User: The target is bacterial small ribosomal subunit protein bS16: MAVRIRFARHGRKKSPFYRLVVADSRSPRDGKFIELIGTYNPMTDPAELKVNEERALYWLKQGATPSDTARAVLKKTGVWEKFEAEKA

The starting antibody Fv, with heavy (HC) and light (LC) chains each numbered sequentially, is: VH: QVQLVQSGAEMKKPGSSVKVSCKASGGSVNEFKTDWVRQAPGQGLEWMGGIFLIFDLLKYAEKFQGRLTITADRATNTAYMELSSLRFEDTAIYYCARSDPDDYSEDVFEYWGQGTLVTVSS VL: DIVMTQSPLSLPVTPGEPASISCRSNQSLLDRSGENLLNWYLQRPGQSPQVLIYFVSYRLPGVPDRFSGSGSGTDFTLKISRVEAEDVGVYYCMQSSEYPYTFGPGTKVDIK

Co-folded model of the target and the binder:
Amino acid sequence: MAVRIRFARHGRKKSPFYRLVVADSRSPRDGKFIELIGTYNPMTDPAELKVNEERALYWLKQGATPSDTARAVLKKTGVWEKFEAEKA
Amino acid sequence: QVQLVQSGAEMKKPGSSVKVSCKASGGSVNEFKTDWVRQAPGQGLEWMGGIFLIFDLLKYAEKFQGRLTITADRATNTAYMELSSLRFEDTAIYYCARSDPDDYSEDVFEYWGQGTLVTVSS
Amino acid sequence: DIVMTQSPLSLPVTPGEPASISCRSNQSLLDRSGENLLNWYLQRPGQSPQVLIYFVSYRLPGVPDRFSGSGSGTDFTLKISRVEAEDVGVYYCMQSSEYPYTFGPGTKVDIK
């Protein structure tokens, strides 16, 4: 099973509120996901970003592949650097 | 339904710059990754770069670094590319493409503009 | 940069017969989860490209099931089980495993 870390829109049509989720790579559209590991609200000033570091690290160690945007966010929070250090 | 409409064809001289626009009729430029791909006459496709504003994602292919600028304007729901120091080999059709990570992936170019022919000649 | 190659570059076909297009990369496209980041596009004459298949084998909605993709690592194949006149155009593979994204040179499918 290919597992990815990606953003999913909440309220799809007009809300720029996002969930950072772990999902099967084969389930792109239906909103189904394995675990919610963060949220991102770009409409606040400053933008509000919350990431559950422990769960993000767990899934990264299990081989989950972050999307480009998820990776950028994980870098901003320091989670990606921590994952790389523990891997090395 | 996302429809991407690009600005019209351009005739340019070597050394000048061109700015190509890509306006979406559906969805916000904030909700999509926008990539630029060009195609020289009789040639294949070449990825140039991409932008996803709300995630601060901005990438350029190294060969265009320094003369390609990709931007997006939330107010007009329009993405832009500007290529400076034009040369004859920059003659190409320039496409914008959009990916919705919520549909498939950020690297699946689901929607394409109609293309903008840029001709560089003396 | 990841170099993508395609074979053949030109593929004349008879309608109703199968067609097969090979795509190769000079390094593995497998991500850490075992997914291969390889997409297939079709550009019909005078048109913009359109995505047919993502991540090797997943067809987009509306893509006929006569199109199928397979492969892993560095070797990938797009098959058309029964070619139709509307399948004429240039087929490109594209890798997205790392920046810059790169396309193969294209395979022109045309009717004999």

Model: All structures and effects here come from computer modelling, and no experiment has confirmed any of them.

User: The first trial puts methionine in place of HC Phe55, phenylalanine in place of HC Tyr104 and phenylalanine in place of LC Tyr54. HC Phe55 nestles against target Phe7, Tyr18, Tyr40 and Thr69, while both tyrosines graze target Pro28. What happens?

Model: Predicted affinity falls, and no reliable binding arrangement emerges. The aromatic patch may prefer a ring to flexible methionine, though the replacements cannot be judged separately.

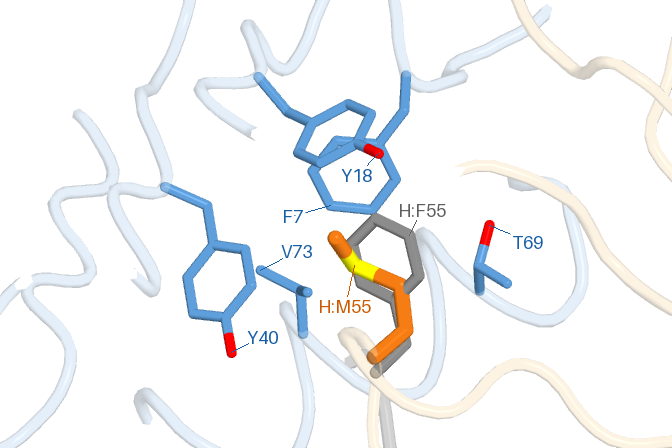
Methionine in place of HC Phe55 near target Phe7, Tyr18 and Tyr40, with the old side chain gray, the new orange and target residues blue. In every panel, a dashed line is a polar contact in that particular model; the discussion ignores those that don't recur across predictions.

User: What about histidine in place of both HC Glu106 and LC Ser33? The glutamate hydrogen-bonds to target Ser67, Asp68 and Thr69, the serine to Gly63 and Thr65.

Model: This is expected to hurt, and the docking becomes uncertain. Bulky rings may disrupt either set of hydrogen bonds.

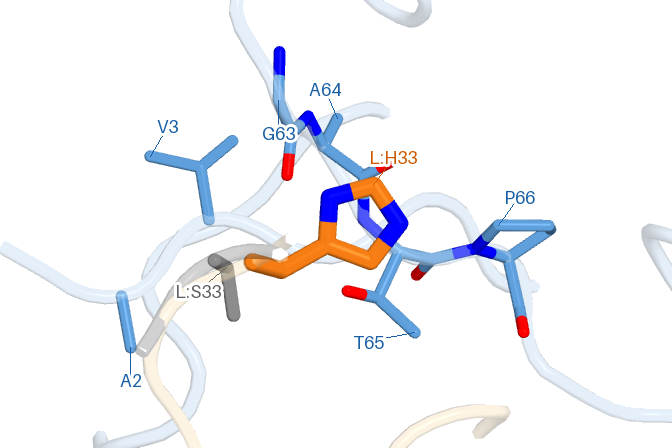
Histidine in place of LC Ser33, overlaid on the earlier pose near target Gly63 and Thr65.

User: And methionine in place of LC Tyr58, which rests against target Arg26 from CDR-L2?

Model: Predicted affinity rises sharply, making this the current lead. Methionine keeps that contact, while LC Glu35 gains a salt bridge to Arg26 and a hydrogen bond to target Ser25, which LC Phe55 now also touches. A slimmer side chain probably lets its neighbors settle against this loop.

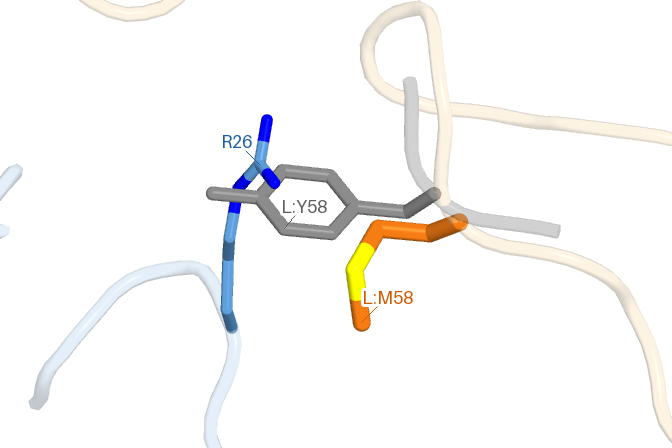
Methionine in place of LC Tyr58 beside target Arg26.

User: Next come asparagine in place of HC Asp56, tyrosine in place of LC Ser33 and leucine in place of LC Phe55. The originals respectively pair with target Lys76, bond to Gly63 and Thr65, and lie against Arg4 and Ser25.

Model: Predicted affinity falls steeply, with no dependable placement. Losing a salt bridge, crowding the serine's site or removing the ring could each contribute.

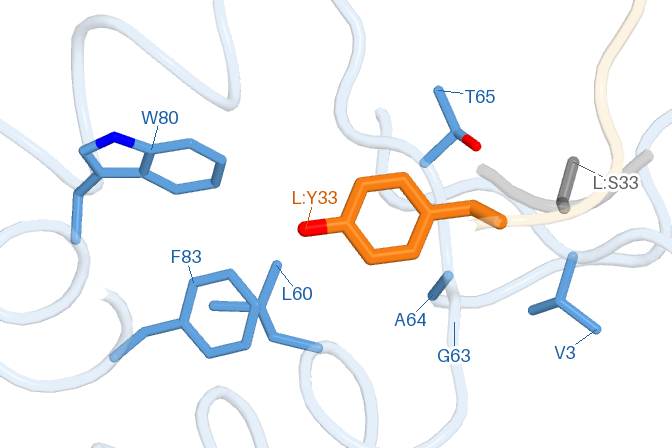
Tyrosine in place of LC Ser33 near target Gly63, Ala64 and Thr65.

User: Consider phenylalanine in place of HC Leu57, tyrosine in place of HC Ser105 and threonine in place of LC Ser33. Leu57 touches target Asp68, Ser105 brushes Arg4, and Ser33 bonds to Gly63 and Thr65.

Model: The combination is expected to hurt badly. Phenylalanine still meets Asp68 and tyrosine reaches target Pro28, but threonine loses the serine's hydrogen bonds, perhaps because its branch displaces the backbone. LC Ser57 also loses its bond to target Arg26.

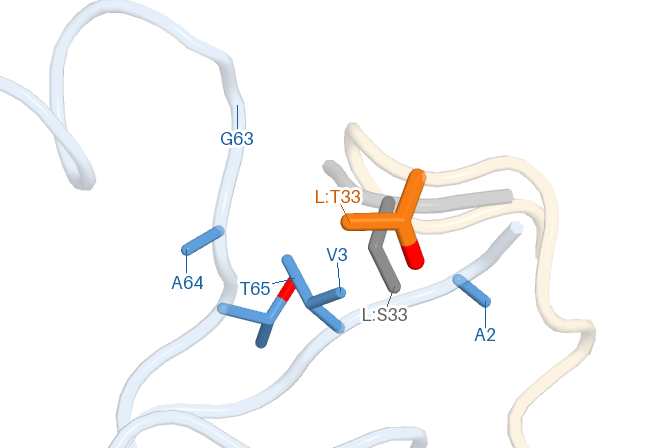
Threonine in place of LC Ser33 near target Ala2, Val3 and Ala64.

User: How about glutamate in place of HC Gly27, aspartate in place of HC Glu31 and leucine in place of HC Ile54? Gly27 has no lasting contact, Glu31 skims target Arg9, and Ile54 contacts Tyr18, Tyr40 and Pro42.

Model: Predicted affinity rises, and all three enter the current lead. Leucine retains the Tyr40 backbone bond and Pro42 contact, while the acids lightly touch target Lys13 and Arg9. Extra negative charge may suit this basic region, but the contacts give no clear explanation.

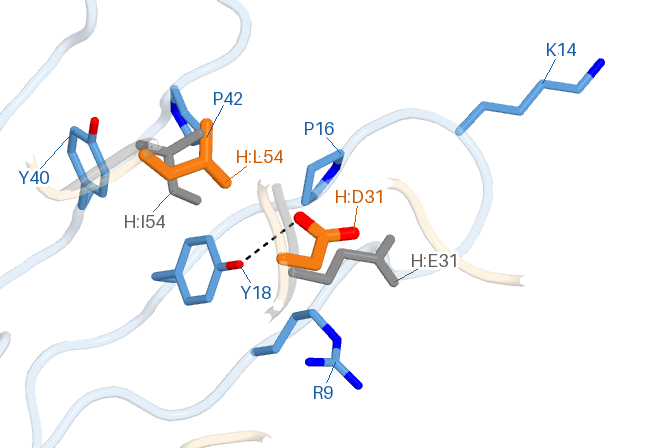
Leucine in place of HC Ile54 and aspartate in place of HC Glu31, near target Arg9, Tyr18, Tyr40 and Pro42.

User: Suppose we put lysine in place of HC Asp102 and leucine in place of LC Ser57, which hydrogen-bond to the target's Arg9 backbone and Arg26 respectively?

Model: Predicted affinity holds steady, so the current lead stays. Both bonds vanish, but leucine leans on Arg26 and HC Asn30 reaches target Lys13 and Lys14, possibly compensating.

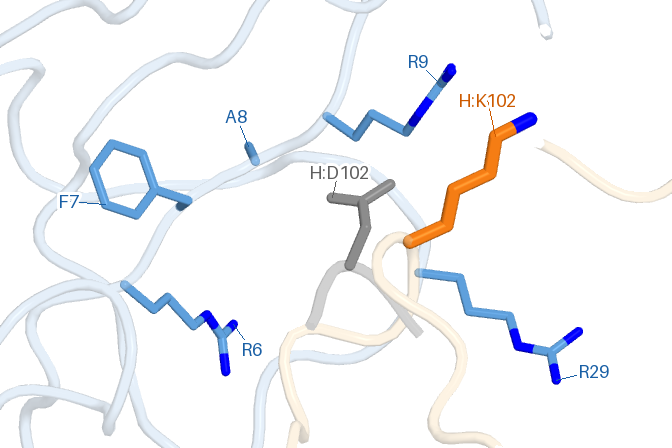
Lysine in place of HC Asp102 near target Arg9 and Arg29.

User: What of glutamine in place of HC Val29 and isoleucine in place of HC Asp107? Neither original consistently touches the target.

Model: The pair is expected to help and joins the current lead. Glutamine hydrogen-bonds to target Arg9, HC Asp31 also settles against that arginine, and isoleucine makes no lasting contact. The longer polar side chain in CDR-H1 is a plausible cause, though it is not tested alone.

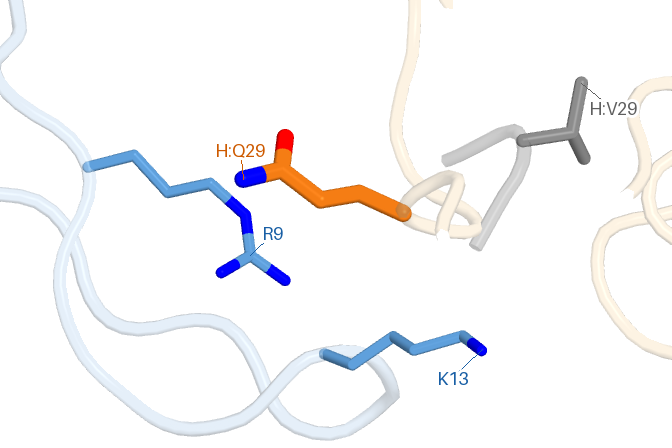
Glutamine in place of HC Val29 near target Arg9 and Lys13, with the old binder overlaid on the new pose.

User: Now take glycine in place of HC Glu27, which grazes target Lys13, and threonine in place of LC Ser97, which has no regular contact.

Model: Predicted affinity falls. Neither newcomer engages the target, and HC Asn30 and Asp31 lose packing against target Lys14, Arg9 and Pro16. Glu27 may help position CDR-H1, although threonine could share the blame.

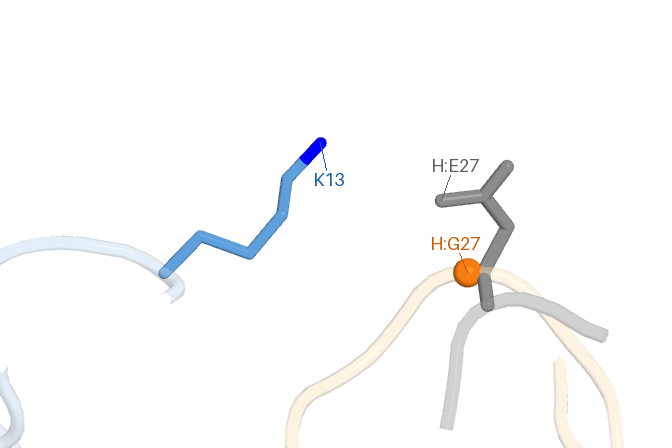
Glycine in place of HC Glu27 near target Lys13.

User: And glutamine in place of LC Arg32? The arginine bonds to the target's Leu60 and Ala64 backbones and lies along Gly63, Thr65 and Phe83.

Model: Predicted affinity is essentially unchanged, and arginine stays. Glutamine gives up Leu60 and Phe83 but keeps the Ala64 bond and nearby packing, suggesting the positive charge is dispensable.

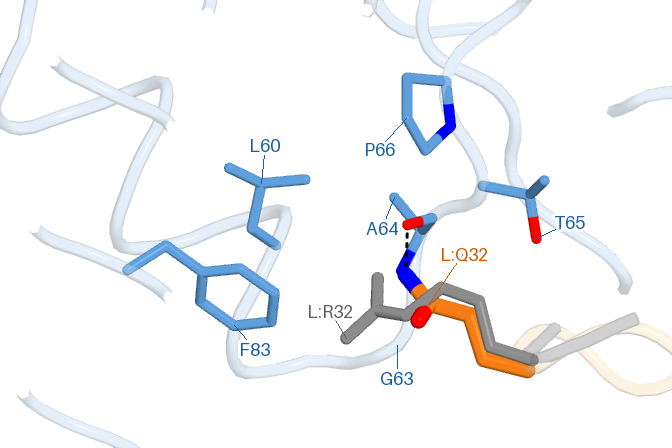
Glutamine in place of LC Arg32 near target Gly63, Ala64 and Thr65.

User: Another trial has tryptophan in place of HC Glu27, glutamate in place of HC Asp102 and leucine in place of LC Glu35. Glu27 and Asp102 skim the target near Lys13 and Arg9, while Glu35 bonds to Ser25 and Arg26.

Model: A large fall in affinity is predicted, despite a new salt bridge from HC Glu102 to Arg9. Tryptophan finds no partner, and leucine touches Ser25 but cannot form polar bonds. Removing acids near basic residues may outweigh the gain.

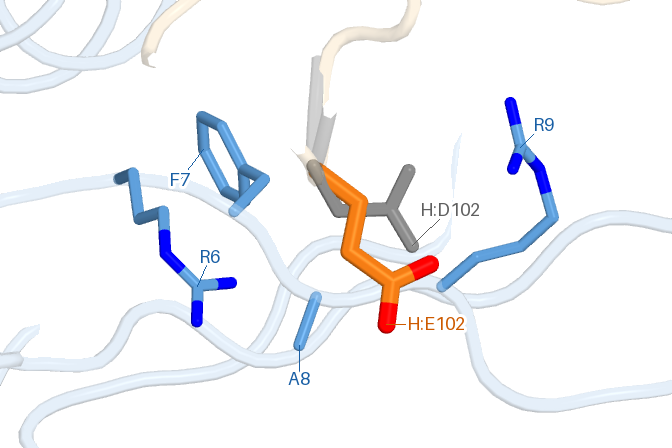
Glutamate in place of HC Asp102 near target Ala8 and Arg9.

User: What follows from asparagine in place of HC Asp103, which touches target Arg29, and aspartate in place of LC Ser33, bonded to Gly63 and Thr65?

Model: These are expected to hurt considerably. Asparagine adds a backbone bond to Arg29 and aspartate pairs with target Arg4, but the Gly63 bond disappears, as does LC Asp31's bond to Thr65. The new acid may unsettle CDR-L1.

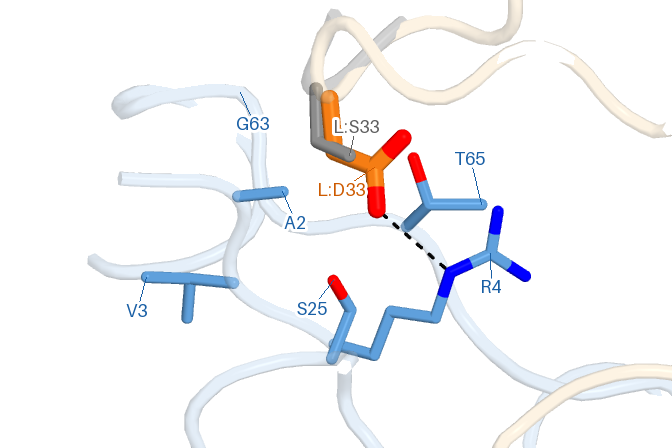
Aspartate in place of LC Ser33 near target Arg4, Gly63 and Thr65.

User: Consider tyrosine in place of both HC Asp31 and HC Asp102, plus valine in place of LC Ser33. Asp31 bonds to target Arg9 and Tyr18, Asp102 brushes Arg9, and Ser33 holds Gly63 and Thr65.

Model: Predicted affinity falls heavily, leaving no trustworthy docking. Trading acids for large rings probably suits Arg9 poorly, and valine lacks serine's hydroxyl.

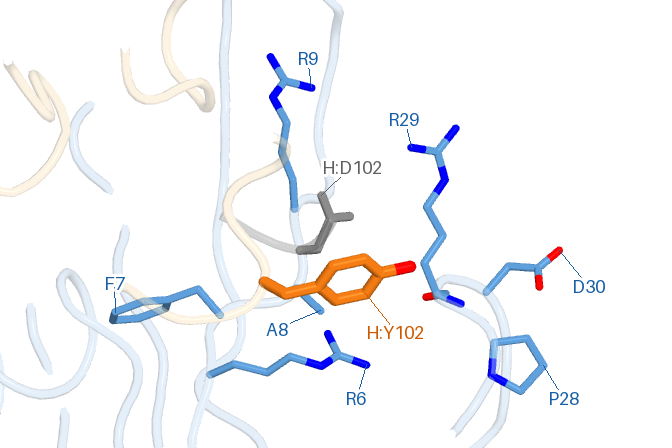
Tyrosine in place of HC Asp102, overlaid on the earlier pose near target Arg9 and Arg29.

User: How do aspartate in place of HC Phe55, alanine in place of LC Leu37 and tyrosine in place of LC Phe55 fare? HC Phe55 fills the target's aromatic patch, Leu37 grazes Arg4, and LC Phe55 contacts Arg4, Ser25 and Arg26.

Model: They are expected to hurt greatly. The binder shifts, aspartate and alanine lose touch, and tyrosine only skims Arg4. A charge probably cannot substitute for a ring on that hydrophobic surface.

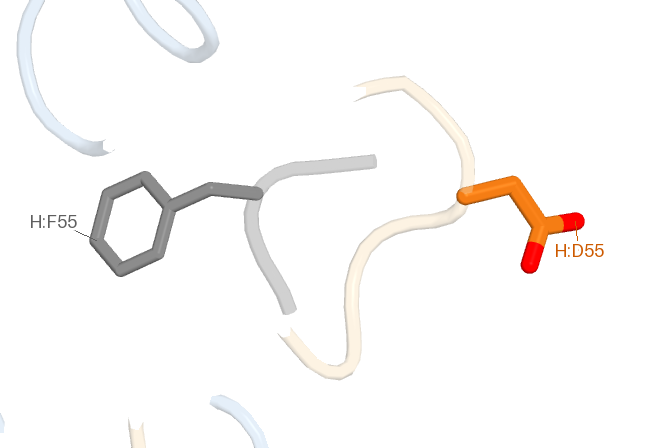
Aspartate in place of HC Phe55, with the old binder overlaid on the new pose and no target residue close enough to draw.

User: What about glycine in place of HC Asp31, proline in place of HC Leu57 and arginine in place of LC Glu35? The acids pair with target Arg9 and Arg26, and Leu57 covers Asp68, Thr69 and Ala72.

Model: Predicted affinity falls a long way, and the binder docks differently. Both salt bridges go, proline loses contact, and arginine lands near target Arg4, where repulsion is likely.

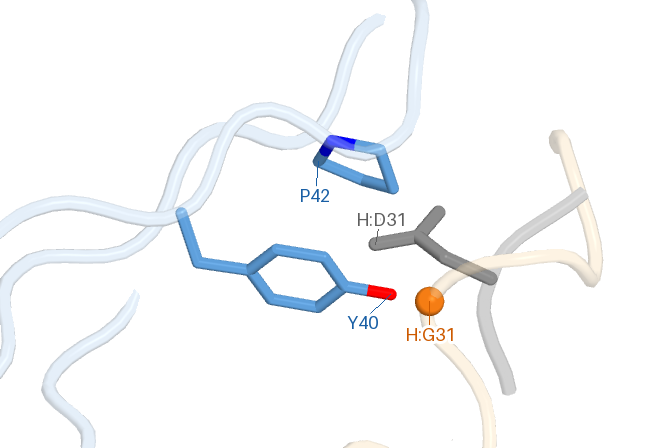
Glycine in place of HC Asp31 near target Tyr40 and Pro42, with the old binder overlaid on the new pose.

User: And valine in place of HC Glu110, which forms a salt bridge with target Arg29?

Model: Little change in affinity is predicted, so glutamate stays. Valine makes no lasting contact, suggesting that this bridge contributes little.

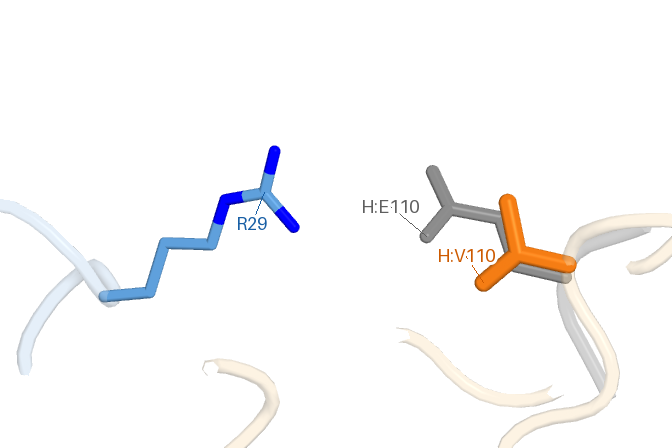
Valine in place of HC Glu110 near target Arg29.

User: Take glycine in place of HC Leu54, which contacts target Tyr40 and Pro42, and glutamate in place of HC Asp103, beside Arg29.

Model: Predicted affinity falls markedly. Glutamate gains a salt bridge to Arg29, but glycine loses the Tyr40 bond and Pro42 packing, and HC Asp31 lets go of target Arg9. Leucine's bulk may brace this region.

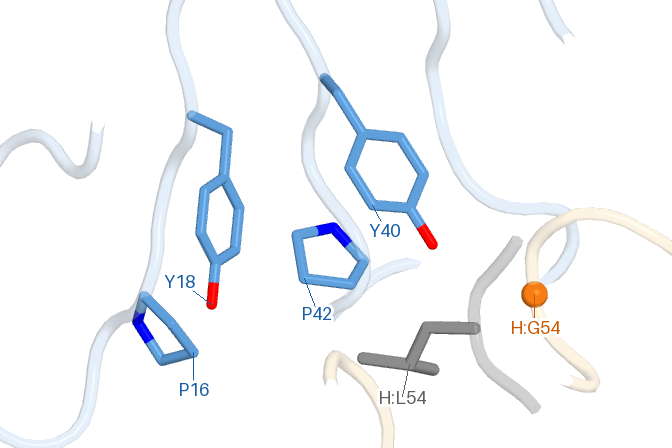
Glycine in place of HC Leu54 near target Tyr40 and Pro42.

User: What about tyrosine in place of LC Asp31, bonded to target Arg4 and Thr65, and asparagine in place of LC Arg32, bonded to Leu60 and Ala64?

Model: This is expected to hurt substantially. Tyrosine merely rests on Thr65, and asparagine hardly reaches target Gly63. Since glutamine is tolerated at LC position 32, the lost acid or asparagine's shorter reach may be responsible.

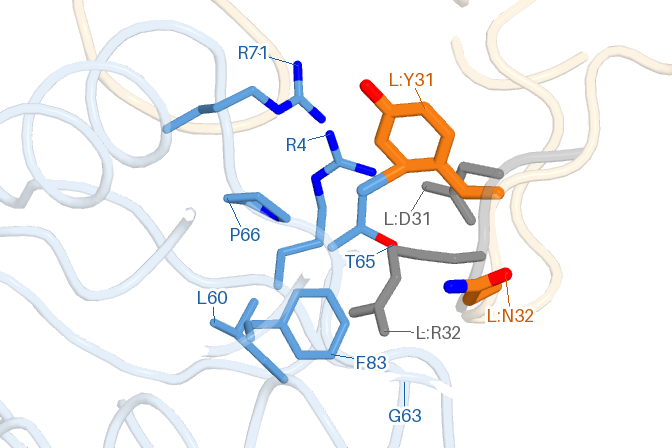
Asparagine in place of LC Arg32 and tyrosine in place of LC Asp31, near target Arg4, Gly63 and Thr65.

User: Which design comes out best, and what does this target want?

Model: The best carries LC Met58 with HC Glu27, Gln29, Asp31, Leu54 and Ile107. Its predicted affinity is far above the start's, with a confidently modelled interface.

Its sequence is: VH: QVQLVQSGAEMKKPGSSVKVSCKASGESQNDFKTDWVRQAPGQGLEWMGGIFLLFDLLKYAEKFQGRLTITADRATNTAYMELSSLRFEDTAIYYCARSDPDDYSEIVFEYWGQGTLVTVSS VL: DIVMTQSPLSLPVTPGEPASISCRSNQSLLDRSGENLLNWYLQRPGQSPQVLIYFVSMRLPGVPDRFSGSGSGTDFTLKISRVEAEDVGVYYCMQSSEYPYTFGPGTKVDIK

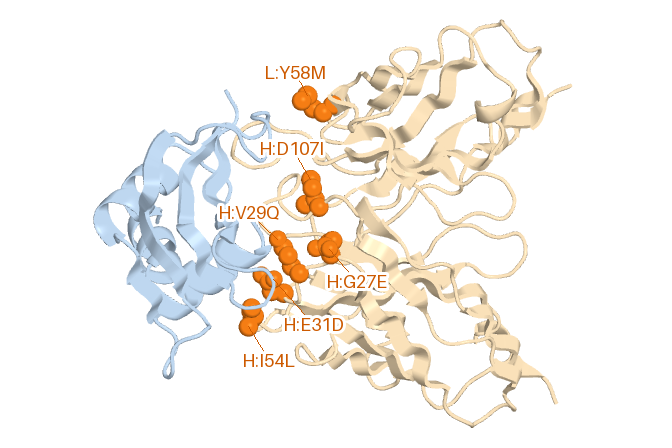
The final complex, target pale blue and binder pale orange, with side chains that differ from the start as orange spheres.

The predictions favor a hydrophobic core in CDR-H2: an aromatic HC Phe55 against target Phe7, Tyr18 and Tyr40, flanked by aliphatic HC Leu54 and Leu57. Around it they favor acids facing basic target residues: HC Asp31 at Arg9, supported by polar HC Gln29, LC Asp31 at Arg4 and LC Glu35 at Arg26. HC Asp56 pairs with target Lys76, and HC Glu106 bonds to Ser67 and Thr69. Small, polar LC Ser33 suits target Gly63 and Thr65, while flexible LC Met58, the only gain isolated to one replacement, suits Arg26.

LC Arg32 and HC Glu110 appear more tolerant. Although most evidence comes from combined replacements, the predictions argue against enlarging LC Ser33, stripping the hydrophobic core, or sacrificing established hydrogen bonds and packing for a new salt bridge.